# Mutating a minibinder against YddM

The site on YddM, a putative HTH-type transcriptional regulator from Gammaproteobacteria, poses a mixed chemical problem. An extended N-terminal segment exposes backbone groups that need hydrogen-bond partners, while the neighboring helices and loops place hydrophobic side chains among polar and charged ones. A binder has to cover the greasy parts while compensating for the water it strips from the rest.

Target sequence: MTMHNPPHPGEFIRVVYLEPFNISARVVAKNLDVSASTFNRVISGKSGISPEMALRLSKALGRSPESWLTMQDHYNLWQAKQNTNLDNVHHMEFVST

Starting 91-residue minibinder: SKYEVILLGFDEELSLLKIKITNKETGKSLEVKFFPPKMYKYIRKHFKVDRDLKAGKITEEEAKKLKEEIVQEMFEDNKDIIIEELKEKLQ

In silico complex, binder last:
Amino acid sequence: MTMHNPPHPGEFIRVVYLEPFNISARVVAKNLDVSASTFNRVISGKSGISPEMALRLSKALGRSPESWLTMQDHYNLWQAKQNTNLDNVHHMEFVST
Amino acid sequence: SKYEVILLGFDEELSLLKIKITNKETGKSLEVKFFPPKMYKYIRKHFKVDRDLKAGKITEEEAKKLKEEIVQEMFEDNKDIIIEELKEKLQ
Repeated sequence: MTMHNPPHPGEFIRVVYLEPFNISARVVAKNLDVSASTFNRVISGKSGISPEMALRLSKALGRSPESWLTMQDHYNLWQAKQNTNLDNVHHMEFVST
Repeated sequence: SKYEVILLGFDEELSLLKIKITNKETGKSLEVKFFPPKMYKYIRKHFKVDRDLKAGKITEEEAKKLKEEIVQEMFEDNKDIIIEELKEKLQ
């Protein structure tokens, strides 16, 4: 099933965790045990979700670490689909003789 | 509307609506996972259900039913946005 225009994980965090509960980025960064600068780069979309960050987010906010990494991959794939020319990429057939 | 939108499910881990949209005039359809922009009050309701379940105020069956109702409401509230964002892909 294809994704349509998935959000950057930073936007997701803002919309799902910060805005609905009026929680500051500074409070979340403290609970993640990272600098406010590190966390602000994530929520502004300037940094992606590393495996280490996925573990921290999973513990602090919930969801699986795999879900956080999947969210990053969905965003990256959507961006790549908008900007990648595939006209010269060809399907290969793999047959045994 | 010339578009039919059907709720197929909800990916709870990624907070994505699973939908099928069909242009009734051309018969073209698309199945997608869609991030619902109108999430605010449904997120709060969803977290309340989890809190009530953890506190023993409701059963797992009651929590599942409440979550399904929340997802249905969220789907209806976002239906026009879904159509507006996907309609050009269904020409």

All structures and mutation effects here are inferred from computational predictions, not measured.

In the starting model, the binder's third strand pairs with the target's N-terminal segment, and binder F34, E85, L86 and K89 surround target H4. Binder residues 12–15 meet the region around target R63 and S67, while the binder's first helix lies against target V16, Y17, P20 and F21. Each design is made from, and compared with, the best one so far, which I call the parent.

## Design 1: E60K

With E60K, the binder's predicted association with the target seems to hold. This position in the second helix has no stable target contact as either glutamate or lysine, which probably explains why reversing its charge matters so little. The starting design remains the parent.

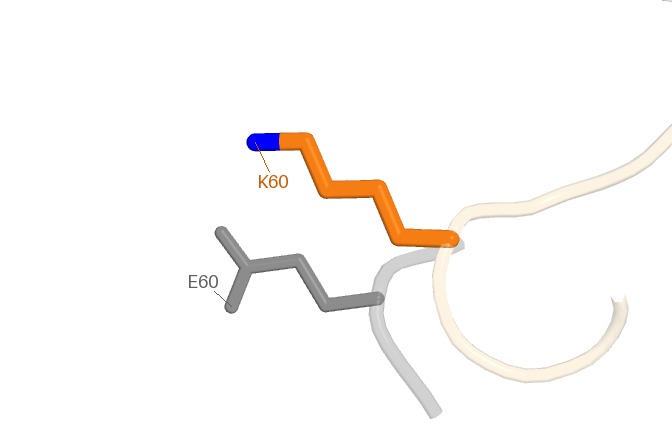
Binder mutation E60K, with the old side chain gray and the new one orange; target residues, blue in these close-ups, are too distant to appear here. These views use one predicted model apiece and draw its polar contacts as dashes; the text counts only contacts that most of the models share.

## Design 2: V32I

Carrying V32I, the binder is predicted to bind about as well as the parent. Valine in the third strand rests against target T2, whereas the slightly larger isoleucine meets target H4, and binder R44 gains packing against target P20. Both side chains are β-branched and suit a strand, so this looks like an even trade. The mutation is not kept.

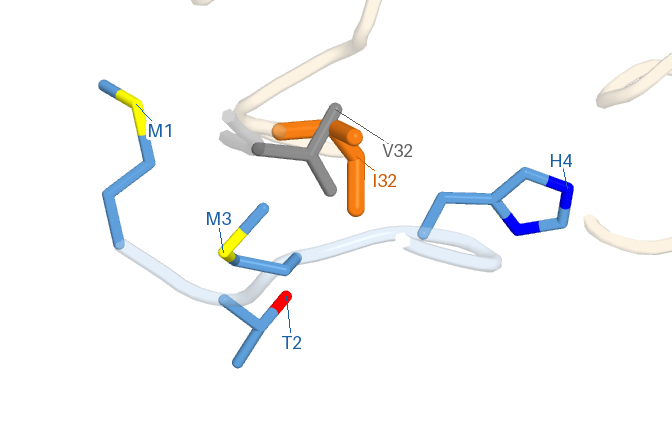
Binder V32I beside target M1, T2, M3 and H4.

## Design 3: F47D

Relative to the parent, F47D makes the modelled interaction stronger. Phenylalanine in the first helix lies against target Y17 and F21. Aspartate gives up that aromatic packing and forms a salt bridge with target R63, which the binder's 12–15 segment already holds.

Other contacts shift too. Binder Y40 gains packing on target E11, F12 and V15, while binder Y40 and I43 leave target P20 and binder L14 leaves target M71. The benefit may come from the charge pair, the resettled helix or both. This design becomes the parent.

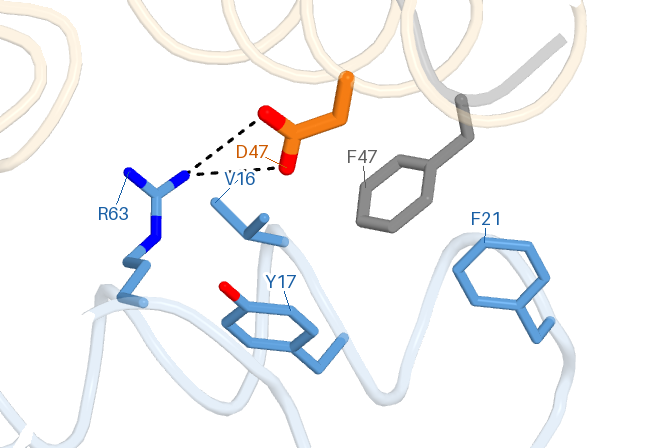
Binder F47D with target V16, Y17, F21 and R63.

## Design 4: F10Y, L16I, I19V and Q91N

In this model, F10Y, L16I, I19V and Q91N together appear to leave the binder better at binding the target. Binder residue 16, in the second strand, contacts target M3 as either leucine or isoleucine. Positions 10 in the first strand, 19 in the second and 91 at the C-terminus have no persistent target contact before or after.

The contacts do not explain the gain, and this comparison alone cannot assign it to one mutation. All four pass into the new parent.

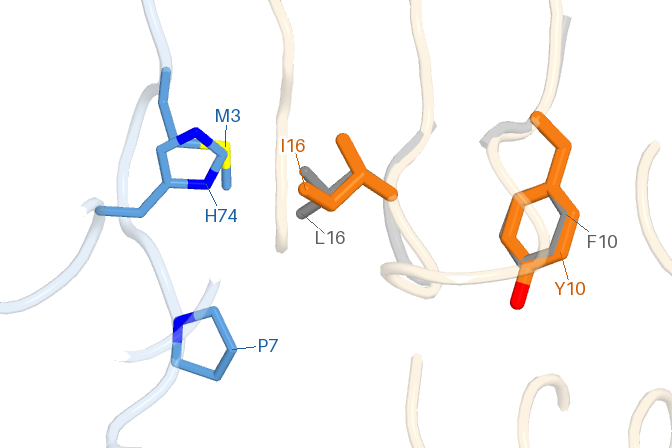
Binder L16I and F10Y with target M3, P7 and H74.

## Design 5: K18I

K18I in the binder is predicted to weaken binding greatly. Both residues lie against target M1 from the second strand, although binder Y40 loses a hydrogen bond to target E11 elsewhere. A long, flexible lysine may fit beside the target's terminus better than a branched isoleucine, but the local contacts do not account for so large a drop. The parent keeps K18.

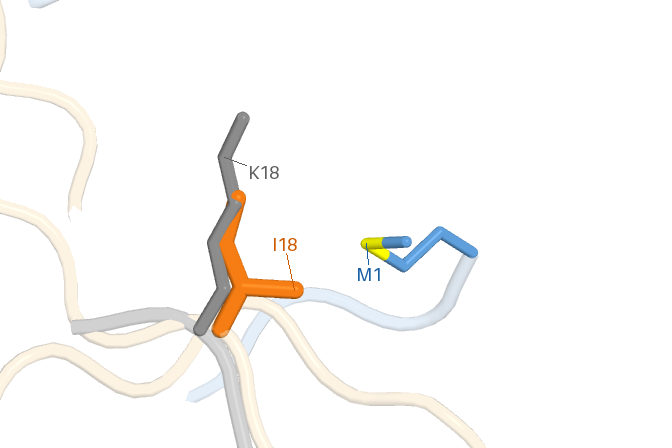
Binder K18I next to target M1.

## Design 6: L30E

With L30E, the computed association seems essentially unchanged. Leucine at this third-strand position has no lasting target contact, and glutamate only grazes target T2. The new charge can probably stay solvated at the edge of the interface, costing and contributing little. The parent stays as it is.

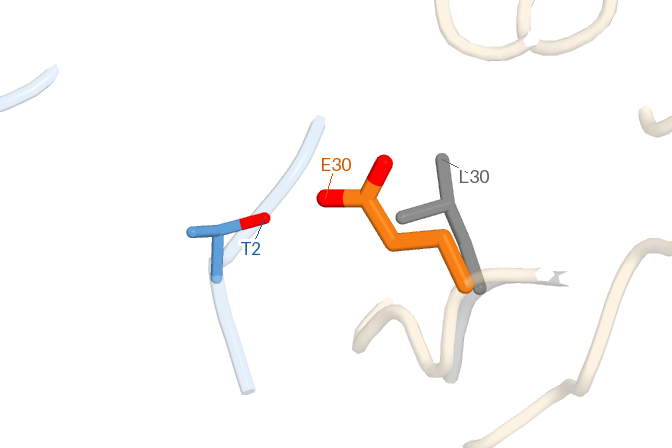
Binder L30E near target T2.

## Design 7: E13I, V32L, K33Q and P37L

Carrying E13I, V32L, K33Q and P37L, the design is expected to be a much weaker binder than the parent. Binder E13 hydrogen-bonds from its loop to target S64 and S67, including the S64 backbone. Isoleucine has no polar side chain and makes only main-chain bonds, to target R63 and S67. Its binder neighbors E12, L14 and S15 lose contacts with target R63, S67 and F12, respectively.

In the third strand, binder L32 packs against target H4, and Q33 preserves the backbone pairing. Binder L37, in the first helix, brushes target E11 and V15. Losing the carboxylate at position 13 is a plausible cause, though it is not tested alone. None of these mutations is kept.

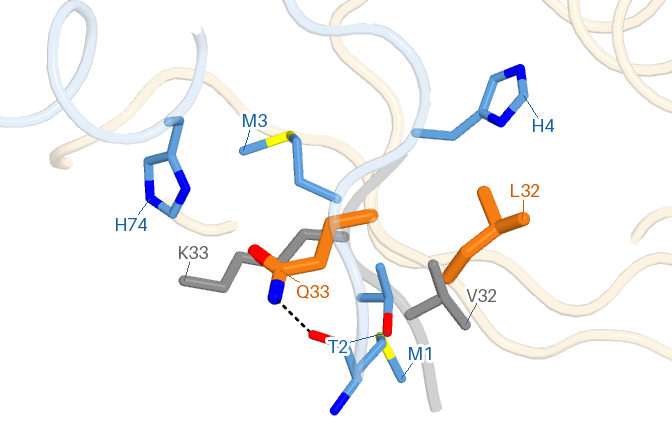
Binder K33Q and V32L with target M1 through H4 and H74.

## Design 8: Y10F

Relative to the parent, Y10F makes the predicted interaction far weaker. This reverses one mutation from design 4, isolating the tyrosine hydroxyl as important in this background, even though neither residue steadily touches the target.

Contacts along the target's N-terminal segment rearrange. Binder I16 loses target M3, and binder E31 gains a backbone bond to target T2. Binder F35 trades its packing on target F12 and backbone bond to N5 for packing on target M3 and N5. Y10 may act indirectly by positioning the binder's sheet, and it stays.

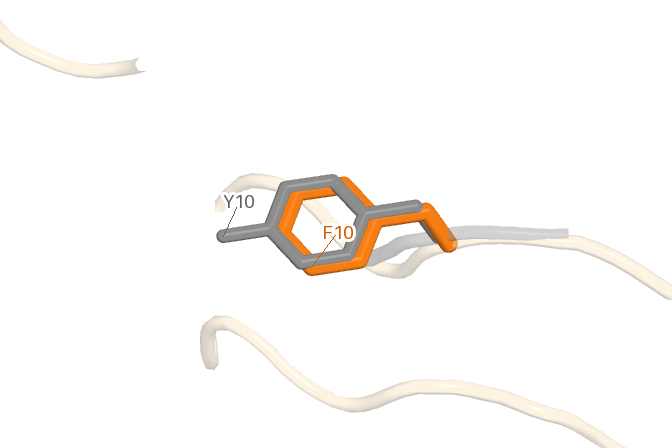
Binder Y10F, with no target residue near enough to be drawn.

## Design 9: E13Y, K33R, R51L and E85Q

In this model, E13Y, K33R, R51L and E85Q appear to leave the binder far worse at binding. In the parent, binder E13 bonds to target S64 and S67, and binder K33 pairs with target T2 and H4. From the helices, binder R51 rests on target F21 and binder E85 bonds to target H4.

The mutant cannot be placed reliably on the target, so its contacts are unknown. Disturbing several parts of the interface at once may be too much, but no single mutation can be blamed. The parent is retained.

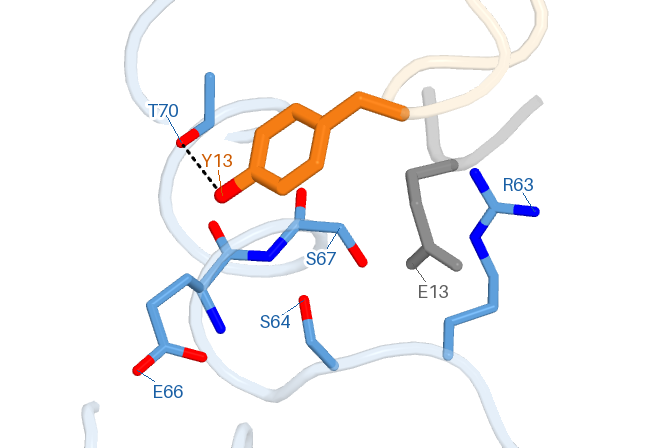
Binder E13Y with target R63, S64, E66, S67 and T70.

## Design 10: V32A, F34Y, F35N and E85H

Introducing V32A, F34Y, F35N and E85H weakens predicted binding. Binder position 32 remains a glancing contact. Binder F34 packs against target H4, whereas tyrosine only skims target M3, H4 and N5. In the following loop, binder N35 keeps the backbone bonds to target H4 and N5 and the contact with P7, but meets target M3 in place of F12. Binder H85 loses glutamate's hydrogen bond to target H4.

Although binder K89 gains packing there, a looser enclosure of that histidine is one reasonable reading of the combined result. The set is dropped.

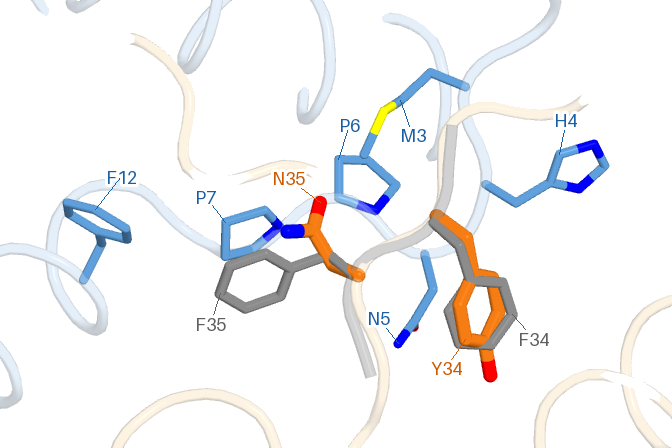
Binder F35N and F34Y with target M3 through P7 and F12.

## Design 11: L8F, S15E, V32W and R44V

With L8F, S15E, V32W and R44V, the modelled association seems to deteriorate sharply. The strands gain contacts: binder F8 packs against target M1, binder W32 covers target T2 and H4, and binder E15 turns serine's hydrogen bond to target R63 into a salt bridge.

In the first helix, however, V44 keeps only the packing on target P20, losing arginine's salt bridge to target E19 and hydrogen bond to the target V15 backbone. Binder F35 also loses its backbone bond to target N5. These losses may outweigh the added packing, though the four effects cannot be separated. The parent stands.

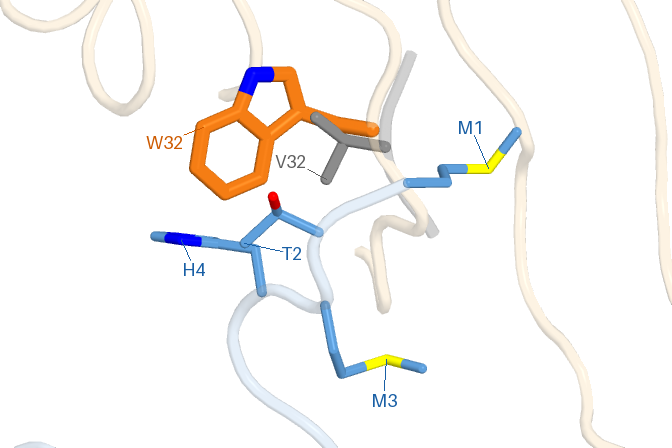
Binder V32W alongside target M1, T2, M3 and H4.

## Design 12: E31D, V32S, Y40I and R44E

Carrying E31D, V32S, Y40I and R44E, the binder is predicted to bind far more weakly than the parent. In the third strand, D31 still contacts target M1, and S32 adds a hydrogen bond to the target T2 backbone.

The first helix changes more. Binder Y40 spreads over target E11, F12, V15 and V16 and hydrogen-bonds to E11, while isoleucine reaches only target V15 and P20. Binder E44 loses all of arginine's stable contacts and may be repelled by target E19. The salt bridge from binder D47 and the backbone bonds from binder F35 also disappear, suggesting that the whole binder shifts. Nothing is carried forward.

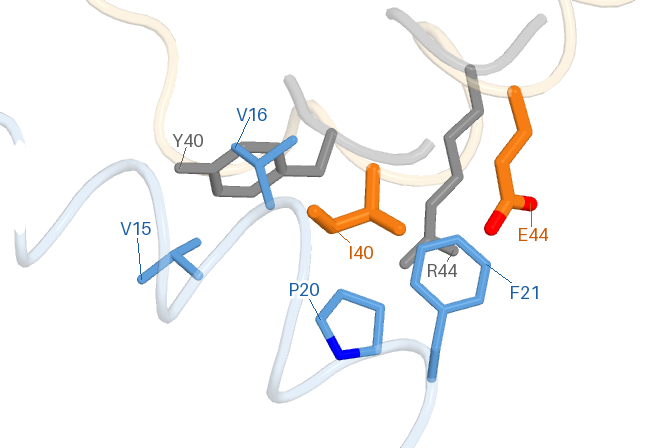
Binder Y40I and R44E with target V15, V16, P20 and F21, the old binder laid onto the new pose.

## Design 13: L86A

Relative to the parent, L86A makes the computed interaction much weaker. Leucine reaches from the second helix to target H4, and alanine is too short to maintain the contact. This single mutation suggests that nonpolar bulk matters here, either to cradle the histidine or to support the binder's own packing around it. L86 stays.

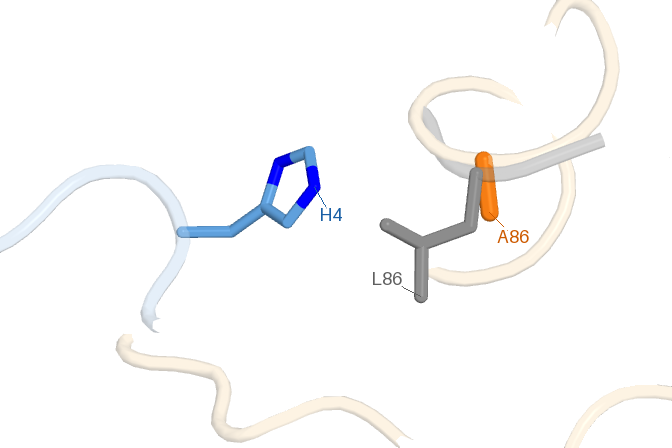
Binder L86A beside target H4.

## Design 14: L14Y

In this model, L14Y appears to leave the binder much worse at binding. Both residues sit against target S67 and T70, but with tyrosine, neighboring binder E13 loses its backbone bond to target R63 and its bond to the target S64 backbone. The larger ring probably displaces the loop enough to spoil the hydrogen-bond geometry. The parent keeps L14.

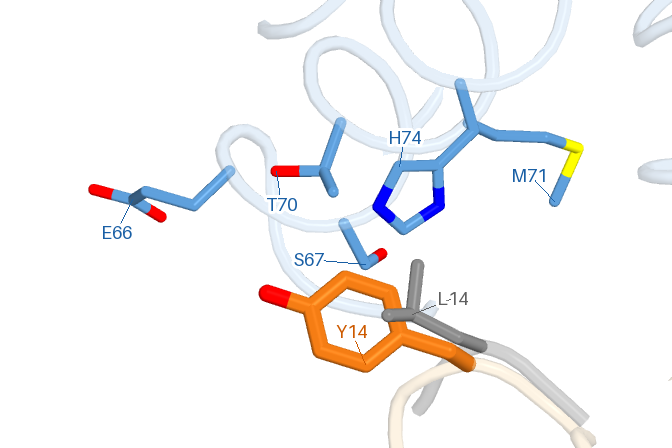
Binder L14Y with target E66, S67, T70, M71 and H74.

## Design 15: P36S

P36S in the binder greatly strengthens predicted binding. This loop residue, just before the first helix, only brushes target N5 as either proline or serine. The changes occur elsewhere: binder F35 packs against target P6 instead of F12, and binder E85 adds packing against target H4.

Removing proline's backbone constraint may let the loop settle more comfortably along the target, although the contacts alone do not establish why the gain is so large. This design becomes the parent.

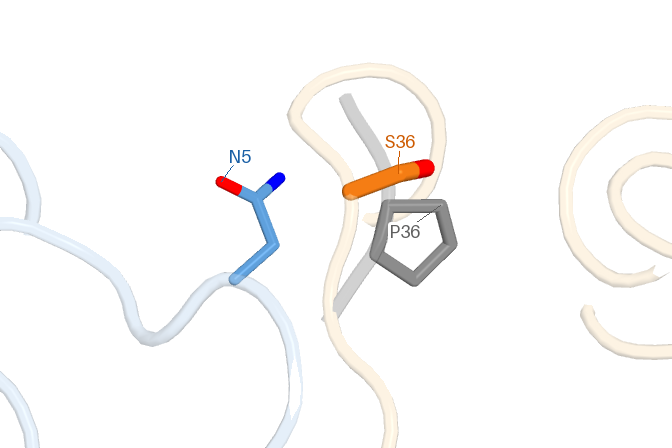
Binder P36S near target N5.

## Design 16: E31L

With E31L, the predicted association seems to hold steady. Glutamate and leucine both lie against target M1 from the third strand, so this contact probably relies on the side chain's carbon atoms more than its charge. The mutation is not adopted.

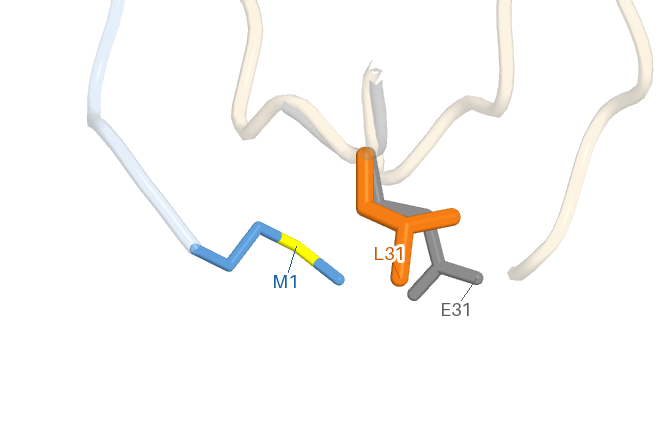
Binder E31L next to target M1.

## What this target wants from a binder

The best design overall is design 15, which carries F10Y, L16I, I19V, P36S, F47D and Q91N. It is predicted to bind far better than the start, with a confidently modelled interface.

Final sequence: SKYEVILLGYDEELSILKVKITNKETGKSLEVKFFSPKMYKYIRKHDKVDRDLKAGKITEEEAKKLKEEIVQEMFEDNKDIIIEELKEKLN

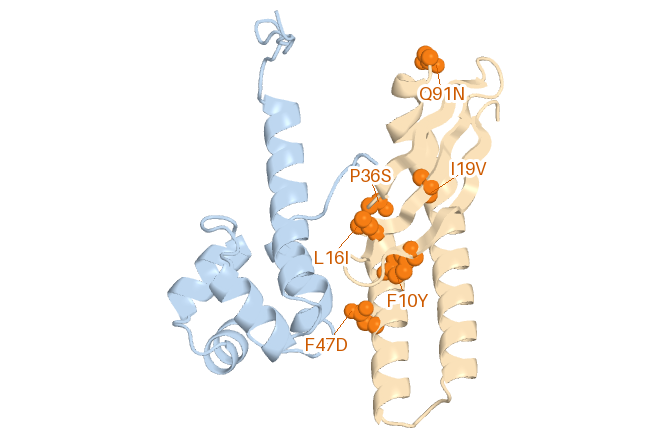
The final complex, with the target pale blue, the binder pale orange and side chains that differ from the start as orange spheres.

The predictions favor a binder that pairs its backbone with the target's N-terminal segment through positions 33 and 35, and surrounds target H4 with aromatic F34, acidic E85 and aliphatic L86. Of those three, only the leucine is tested alone. They also prefer serine to proline at binder position 36, tyrosine to phenylalanine at 10 and lysine to isoleucine at 18, none of which direct contacts would reveal.

Around target R63, S64 and S67, they favor carboxylates at binder positions 47 and 13, with a modestly sized leucine at 14. Along the target helix bearing E11 and E19, binder Y40 and R44 combine packing with polar bonds. The evidence for binder positions 13, 40 and 44 comes from combined mutations and is less certain.

Binder positions 30, 31, 32 and 60 tolerate the single substitutions tried. The predictions argue against shrinking binder L86, putting a bulky ring at 14, or trading well-placed polar bonds for extra hydrophobic surface.